Client: The target is a MazG-like family protein from Vibrio.

Target sequence: MSEVIELNMANCKMARARAEIHMKSGVTDSLIAEMVSQDFKWGADRNLDPLYWNAILGEEVGEVSKAILENDPNLRNELIQVAAVAMQWVECIDRNSKGAA

Starting binder: MAGVVLRMIRYAPFISDEQLENLIKLYVENGGGAEAFKKDLQEAWKKYFKENPDMSEEQVEIMEDVQEAFEIAFEKVFGEEPPELPKKKPKQ

Folding the sequences together gives this model.
């Protein structure tokens, strides 16, 4: 086994150790996967008007309410979608404030 | 789609290696291929370093670990040699 292979294995272990601190639940895995999925659907780094962000968020919250009323096991996924939209909206705010700051 | 790959880079420290593989597979499911991903990955890393010009030694170390995770995931998904990725020196 070459030194290069052993070094690469050690580096992968370090990356995993750091990711484990941030990945004690599958929540961040689910959230980032949903955000990437939405990038493919709607494009990455979208600059939407706050009214459109809020309309999208409201729709996702409505799906949460529906899942609760219907006792739908998909509730977790609807909440992940709410979180993904909220994160993207905050990213939009921060991106557009960089030139102002 | 360098913008989608850039999101993977920004958040890679917070996801598992398995999820990184799955995100690359999702890229493929959305019409991407190995050659397209190589170009998008190289472009996304250049953009990331432009966005983060003053990285500390710790930040550089974390992102070097992320680059290695991408290289391993690339080889697992595509069965090909990963591209050479841009490097960053830490600000002292």
């Amino acid at each position: 086994m070459s030194e290069v292979i052993e070094l690469n294995m050690a580096n992968c272990k370090m990356a995993r150790a750091r990711a484990e601190i941030h990945m004690k639940s599958g929540v961040t895995d689910s959230l980032i996967a949903e955000m990437v999925s939405q990038d493919f659907k709607w494009g990455a780094d979208r600059n939407l008007d706050p009214l459109y962000w809020n309309a999208i968020l409201g729709e996702e919250v409505g799906e949460v309410s529906k899942a609760i009323l219907e006792n739908d096991p998909n509730l977790r996924n609807e909440l992940i979608q709410v979180a993904a939209v909220a994160m993207q909206w905050v990213e939009c705010i921060d991106r557009n404030s960089k030139g102002a700051a | 789609m360098a913008g989608v790959v850039l999101r993977m880079i920004r958040y890679a420290p917070f996801i598992s290696d398995e999820q990184l593989e799955n995100l690359i597979k999702l890229y493929v499911e959305n019409g991407g291929g190995a050659e397209a991903f190589k170009k998008d990955l190289q472009e996304a890393w250049k953009k990331y370093f432009k966005e983060n010009p003053d990285m500390s030694e710790e930040q550089v170390e974390i992102m070097e670990d992320v680059q290695e995770a991408f290289e391993i995931a690339f080889e697992k998904v595509f069965g090909e040699e990963p591209p050479e990725l841009p490097k960053k020196k830490p600000k002292q």

Consultant: All structures and binding effects discussed here are computed rather than measured.

Client: The first step is E61W in the binder. What does it do?

Consultant: E61, in helix 4, has no stable contact with the target. Predicted binding is essentially unchanged, so the starting design remains the parent sequence. The tryptophan rests against target N11, but that contact seems to add little.

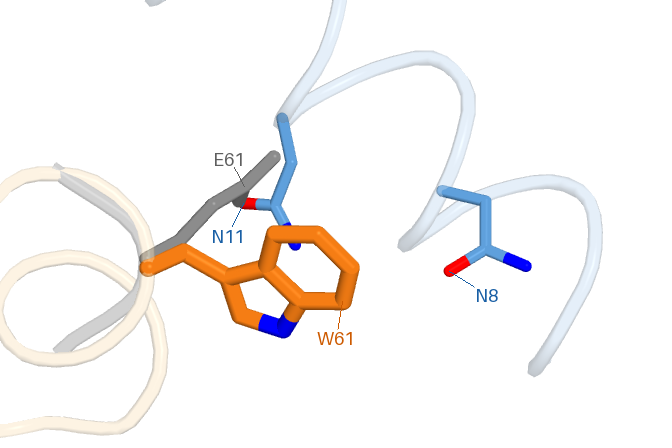
E61W near target N8 and N11, with the old side chain in gray, the new one in orange and target residues in blue. The close-ups each come from a single predicted structure, whose polar contacts are dashed; the description keeps to bonds found in a majority of the models.

Client: What about S16G+Y27L+D65I?

Consultant: Loop residue S16 hydrogen-bonds to target D29 through both backbone and side chain. Y27 in helix 2 lies against target F40, while D65 in helix 4 has no lasting partner. The predicted effect is strongly negative, and no reliable bound arrangement emerges. Losing the serine hydroxyl or the aromatic ring could be responsible, but their effects cannot be separated here.

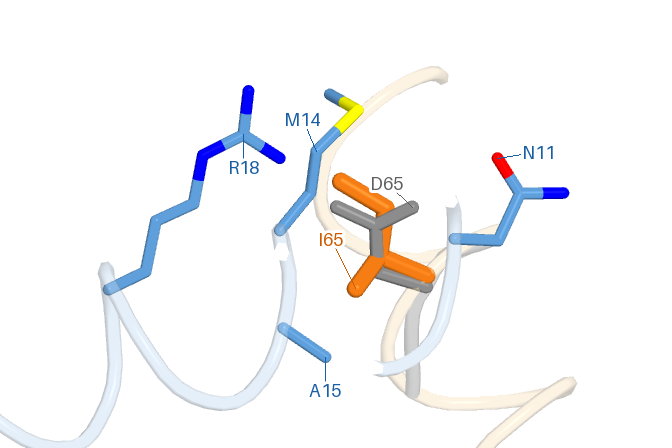
D65I beside target N11, M14, A15 and R18.

Client: How does L23F fare?

Consultant: L23, in helix 2, sits against target A33 and V36. The variant is a poorer predicted binder. Phenylalanine keeps both contacts and reaches target I32, but binder F14 loses its backbone hydrogen bond to target T28. The larger ring may disturb the fit nearby.

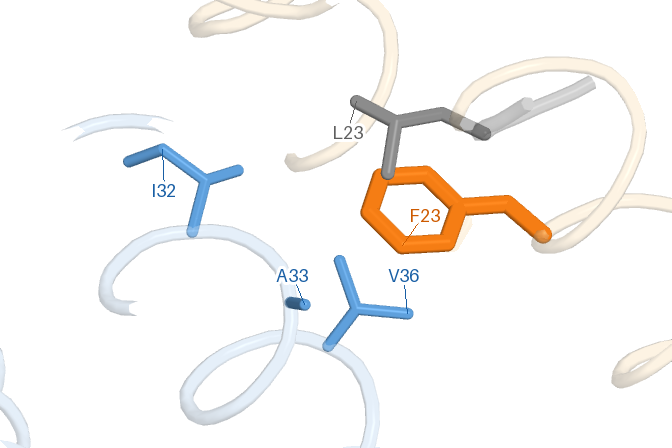
L23F with target I32, A33 and V36.

Client: And Q19K+L26N+N30F?

Consultant: All are in helix 2. Q19 touches target D29 and hydrogen-bonds to its backbone, L26 meets target S37 and F40, and N30 also meets F40. This is a much poorer predicted binder, which cannot be placed on the target with confidence. Making position 26 polar plausibly weakens the packing around F40, though the other substitutions may contribute.

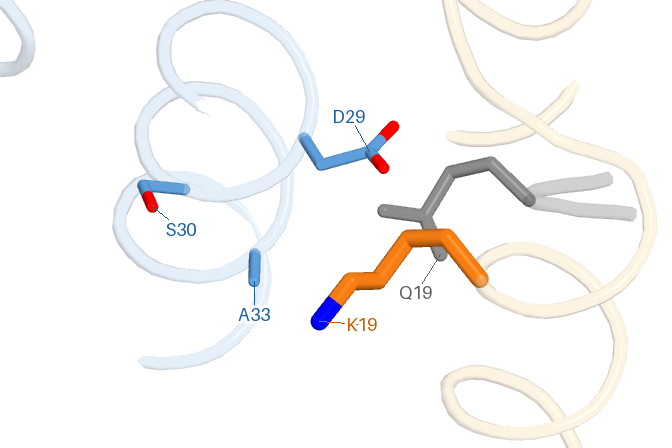
Q19K near target D29, S30 and A33.

Client: What happens with I15Q+L26K+Y27I?

Consultant: Loop residue I15 contacts target D29 and I32, while L26 and Y27 both lean on target F40, with L26 also touching S37. The predicted effect is large and negative, leaving the binding geometry uncertain. Putting polar or charged side chains into two hydrophobic contacts is a likely cost, but no single substitution can be blamed.

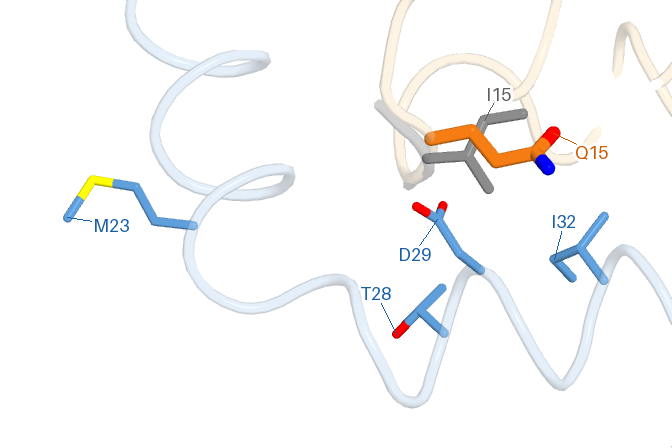
I15Q among target M23, T28, D29 and I32.

Client: What does Y27R do alone?

Consultant: It replaces the helix 2 tyrosine lying against target F40. The predicted effect is negative. Arginine still reaches F40, which suggests that contact alone is not enough: a neutral aromatic ring probably suits that phenylalanine better than a flexible, charged chain.

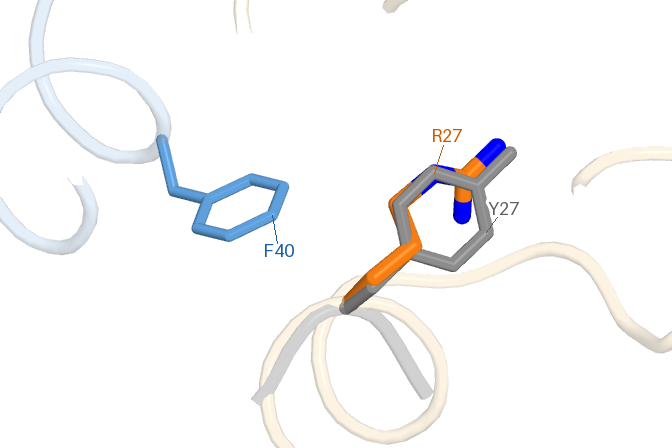
Y27R beside target F40.

Client: How about P13I?

Consultant: P13, in helix 1, only grazes target R18. The predicted effect is neutral, and the parent sequence stays. Isoleucine just brushes target H22, and binder D65 now touches target M14. These contacts appear too peripheral to matter much.

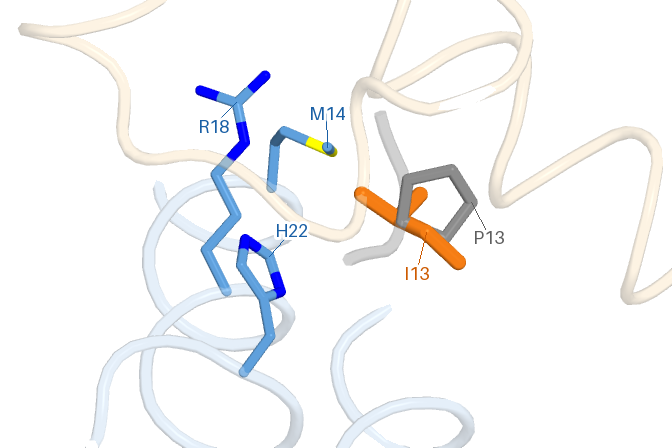
P13I with target M14, R18 and H22.

Client: What comes of L26M?

Consultant: L26 is the helix 2 leucine against target S37 and F40. The variant is a better predicted binder and becomes the parent sequence. Methionine keeps those contacts and adds target V36, while binder D65 gains a salt bridge to target R16. The longer, flexible side chain probably follows this surface more closely while remaining hydrophobic.

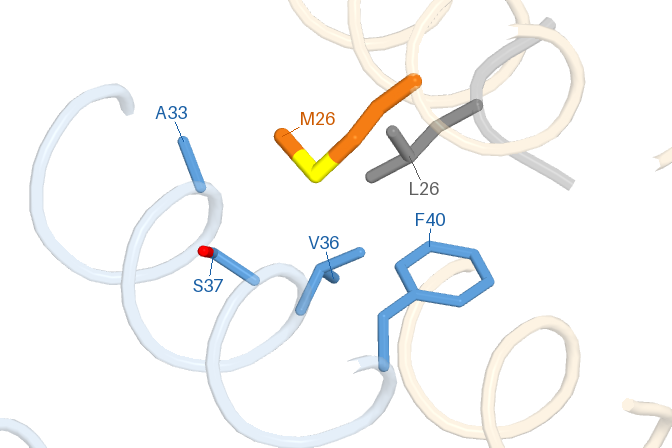
L26M with target A33, V36, S37 and F40.

Client: And Q19K by itself?

Consultant: Q19 rests on target D29 and hydrogen-bonds to its backbone. The result is a poorer predicted binder. Lysine still touches D29, but loses the hydrogen bond and forms no salt bridge there. The binder shifts, losing the F14 backbone bond to target T28 and the D65 bridge to target R16. Despite its complementary charge, lysine seems to fit this spot badly.

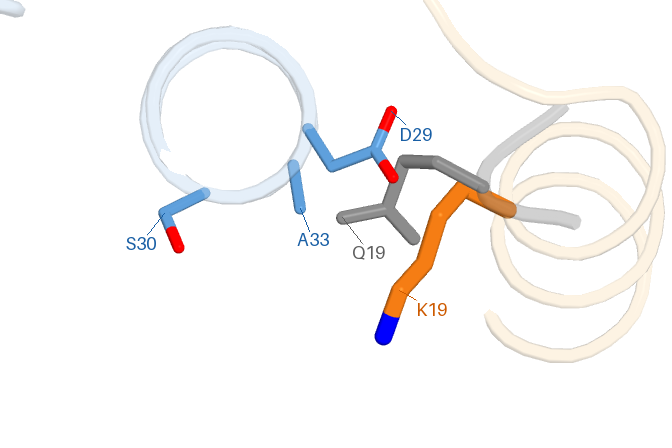
Q19K beside target D29, S30 and A33.

Client: What is the prediction for Y11R?

Consultant: Y11, in helix 1, nestles against target I32, M35, M87 and E91, and hydrogen-bonds to E91. The predicted effect is strongly negative, with no dependable model of the complex. Arginine could in principle pair with E91, but probably cannot replace a ring that fills a largely hydrophobic site while presenting a hydroxyl to the acid.

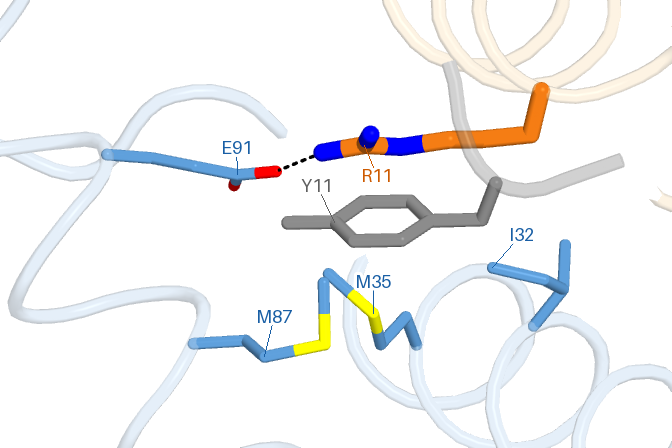
Y11R among target I32, M35, M87 and E91.

Client: How does V4H+R10N+Q19K turn out?

Consultant: In helix 1, V4 contacts target D39 and F40, and R10 forms a salt bridge with target D45. Q19 bonds to the backbone of target D29. This is a far poorer predicted binder, and its placement is unresolved. Q19K is already unfavorable alone, and removing the R10 charge or enlarging residue 4 may add to the cost.

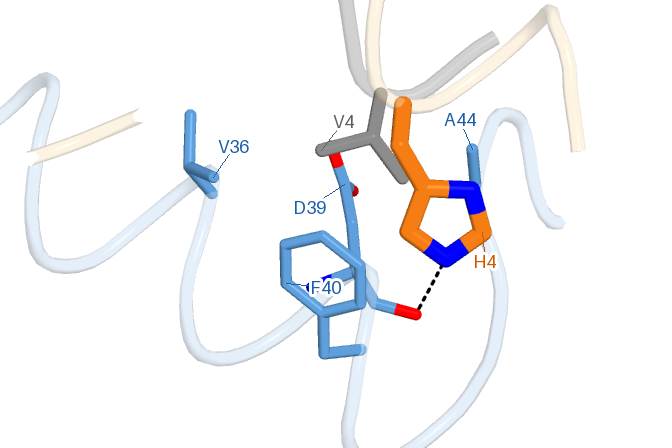
V4H near target V36, D39, F40 and A44.

Client: What about V4P?

Consultant: This changes the same valine against target D39 and F40. The predicted effect is positive, so V4P joins L26M in the parent sequence. Proline touches the same residues, and the bridge from binder D65 to target R16 disappears, so the contacts do not explain the gain. Proline may help set the backbone near the start of helix 1.

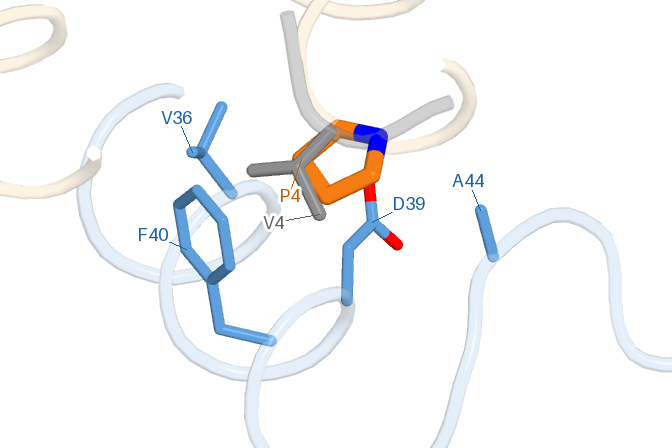
V4P near target V36, D39, F40 and A44.

Client: What does I72E do?

Consultant: I72, in helix 4, makes no persistent contact with the target. Predicted binding stays about level, and the substitution is not kept. Glutamate finds no partner either, which probably explains the indifference.

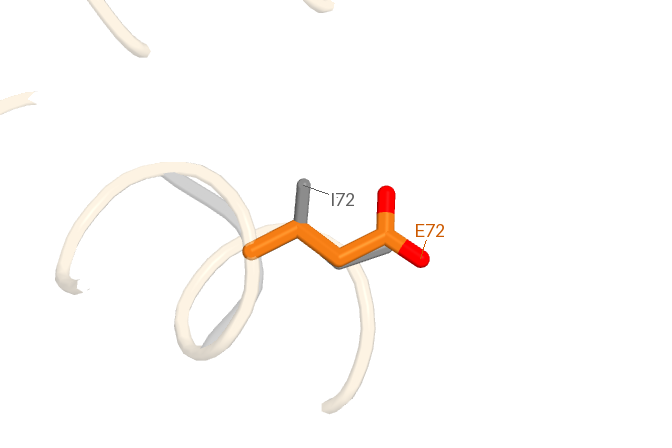
I72E, with no target residue close enough to be drawn.

Client: And the step with R7N+Q19Y+D65I?

Consultant: R7, in helix 1, lies along target M35, V36 and D39 and forms salt bridges with D39 and E91. Q19 bonds to target D29, and D65 currently has no stable partner. The variant is a much poorer predicted binder, without a trustworthy bound position. Asparagine lacks the reach and charge to bridge those acids, a plausible cause that this combination does not isolate.

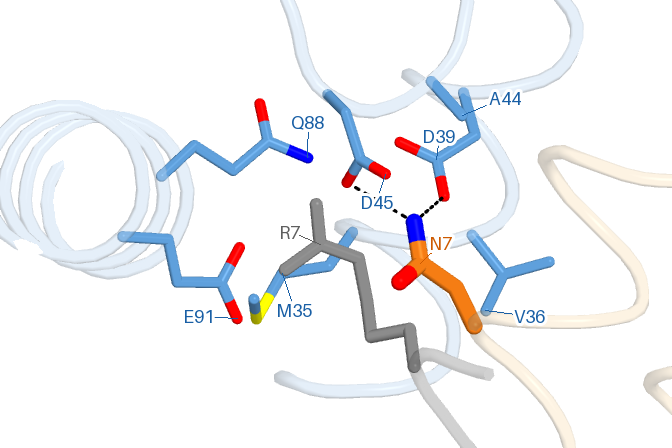
R7N with target M35, V36, D39, A44, D45, Q88 and E91.

Client: How does K50E compare?

Consultant: K50, in helix 3, has no regular contact with the target. The predicted effect is negligible, so the parent sequence is retained. Glutamate makes no steady contact either. Elsewhere, binder F14 meets target M23 and binder D65 regains its bridge to target R16, apparently without much benefit.

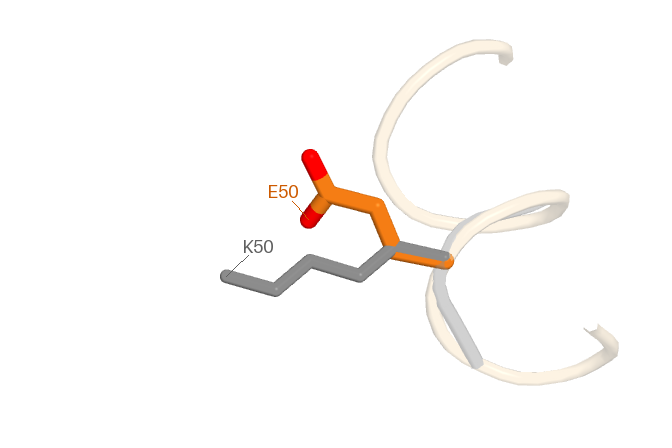
K50E, with no target residue near enough to show.

Client: What happens with S16T+Q19A+F49Y?

Consultant: S16 in the loop and Q19 in helix 2 both hydrogen-bond to target D29, while F49 in helix 3 has no consistent target contact. This is a better predicted binder, and all three substitutions enter the parent sequence. Threonine preserves the serine's hydrogen bonds and adds packing against target K24 and D29. Alanine still touches D29 without the glutamine's bond, and Y49 stays out of the interface. Binder F14 and M26 gain contacts with target M23 and A33, respectively. Threonine's extra methyl group and the smaller residue 19 may allow a closer fit, but the credit belongs to the set.

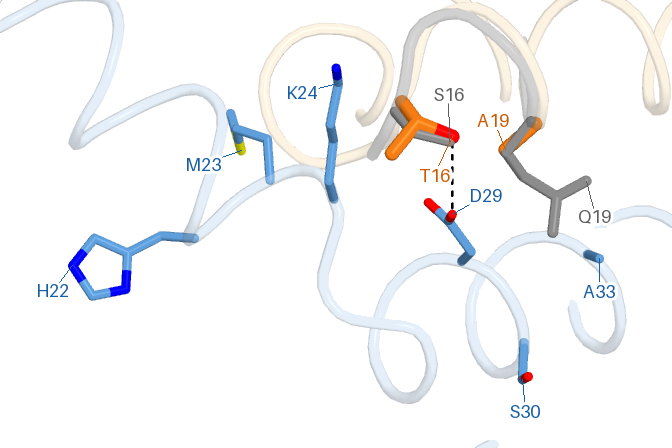
S16T+Q19A with target H22, M23, K24, D29, S30 and A33.

Client: What about P4H+I15L+Y27V?

Consultant: P4 contacts target D39 and F40, I15 contacts target D29 and I32, and Y27 leans on F40. The predicted effect is strongly negative. Histidine keeps the proline's partners, but leucine retains only I32 and valine hardly reaches F40. The binder moves, F14 leaves target M23, and T16 loses its packing and backbone bond to D29. The combination seems to loosen the hold around both D29 and F40.

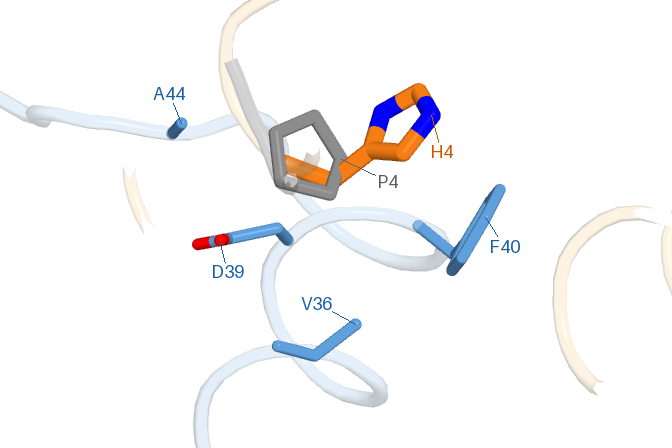
P4H beside target V36, D39, F40 and A44.

Client: And F14N+L23R+N30D?

Consultant: F14, in helix 1, touches target M23. In helix 2, L23 meets target A33 and V36, and N30 meets target F40. The result is a far poorer predicted binder. Asparagine only skims target T28, and binder M26 loses target A33. R23 and D30 keep their predecessors' contacts, but now place charges against nonpolar side chains, which is probably costly.

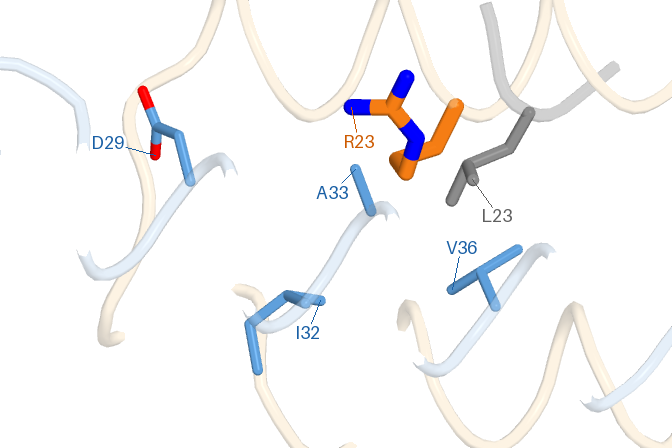
L23R with target D29, I32, A33 and V36.

Client: Which design comes out best overall?

Consultant: The one carrying V4P+S16T+Q19A+L26M+F49Y. It is a far better predicted binder than the starting design, with a confidently modelled interface.

Final binder: MAGPVLRMIRYAPFITDEALENLIKMYVENGGGAEAFKKDLQEAWKKYYKENPDMSEEQVEIMEDVQEAFEIAFEKVFGEEPPELPKKKPKQ

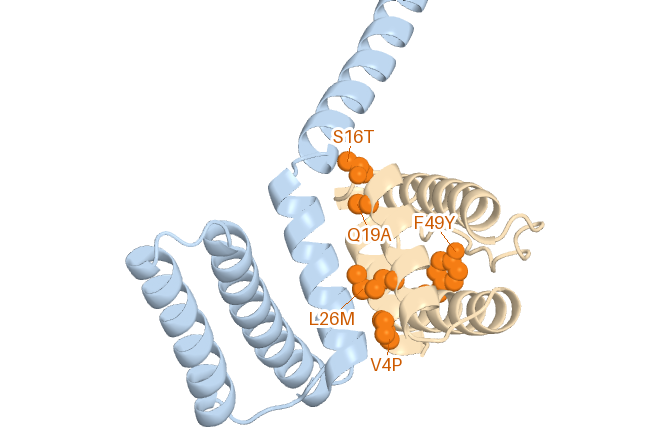
The final complex, with the target in pale blue, the binder in pale orange and side chains that differ from the start as orange spheres.

Client: So what does this target want from a binder?

Consultant: The predictions favor hydrophobic cover over target I32, A33, V36 and F40, supplied by the binder's first two helices and the loop between them. That means proline over valine at binder position 4, leucine over phenylalanine at 23, methionine over leucine at 26, and tyrosine at 27. Binder Y11 looks especially important, combining ring packing with a hydrogen bond to target E91.

The favored designs also meet the target's acids, with binder R7 bridging D39 and E91, R10 pairing with D45, and a small hydroxyl side chain at 16 bonding to D29. Near that loop, the best design has F14, I15, T16 and A19. Support for these choices comes from contacts and combined substitutions, so it is less direct.

The predictions argue against arginine at binder positions 11 and 27 and lysine at 19, and more tentatively against polar or charged replacements at 14, 15, 23 and 26. Single substitutions at 13, 50, 61 and 72 make little difference. An added contact or a nearby opposite charge is not enough to improve predicted binding; the side chain also has to suit the shape and chemistry of the surface it meets.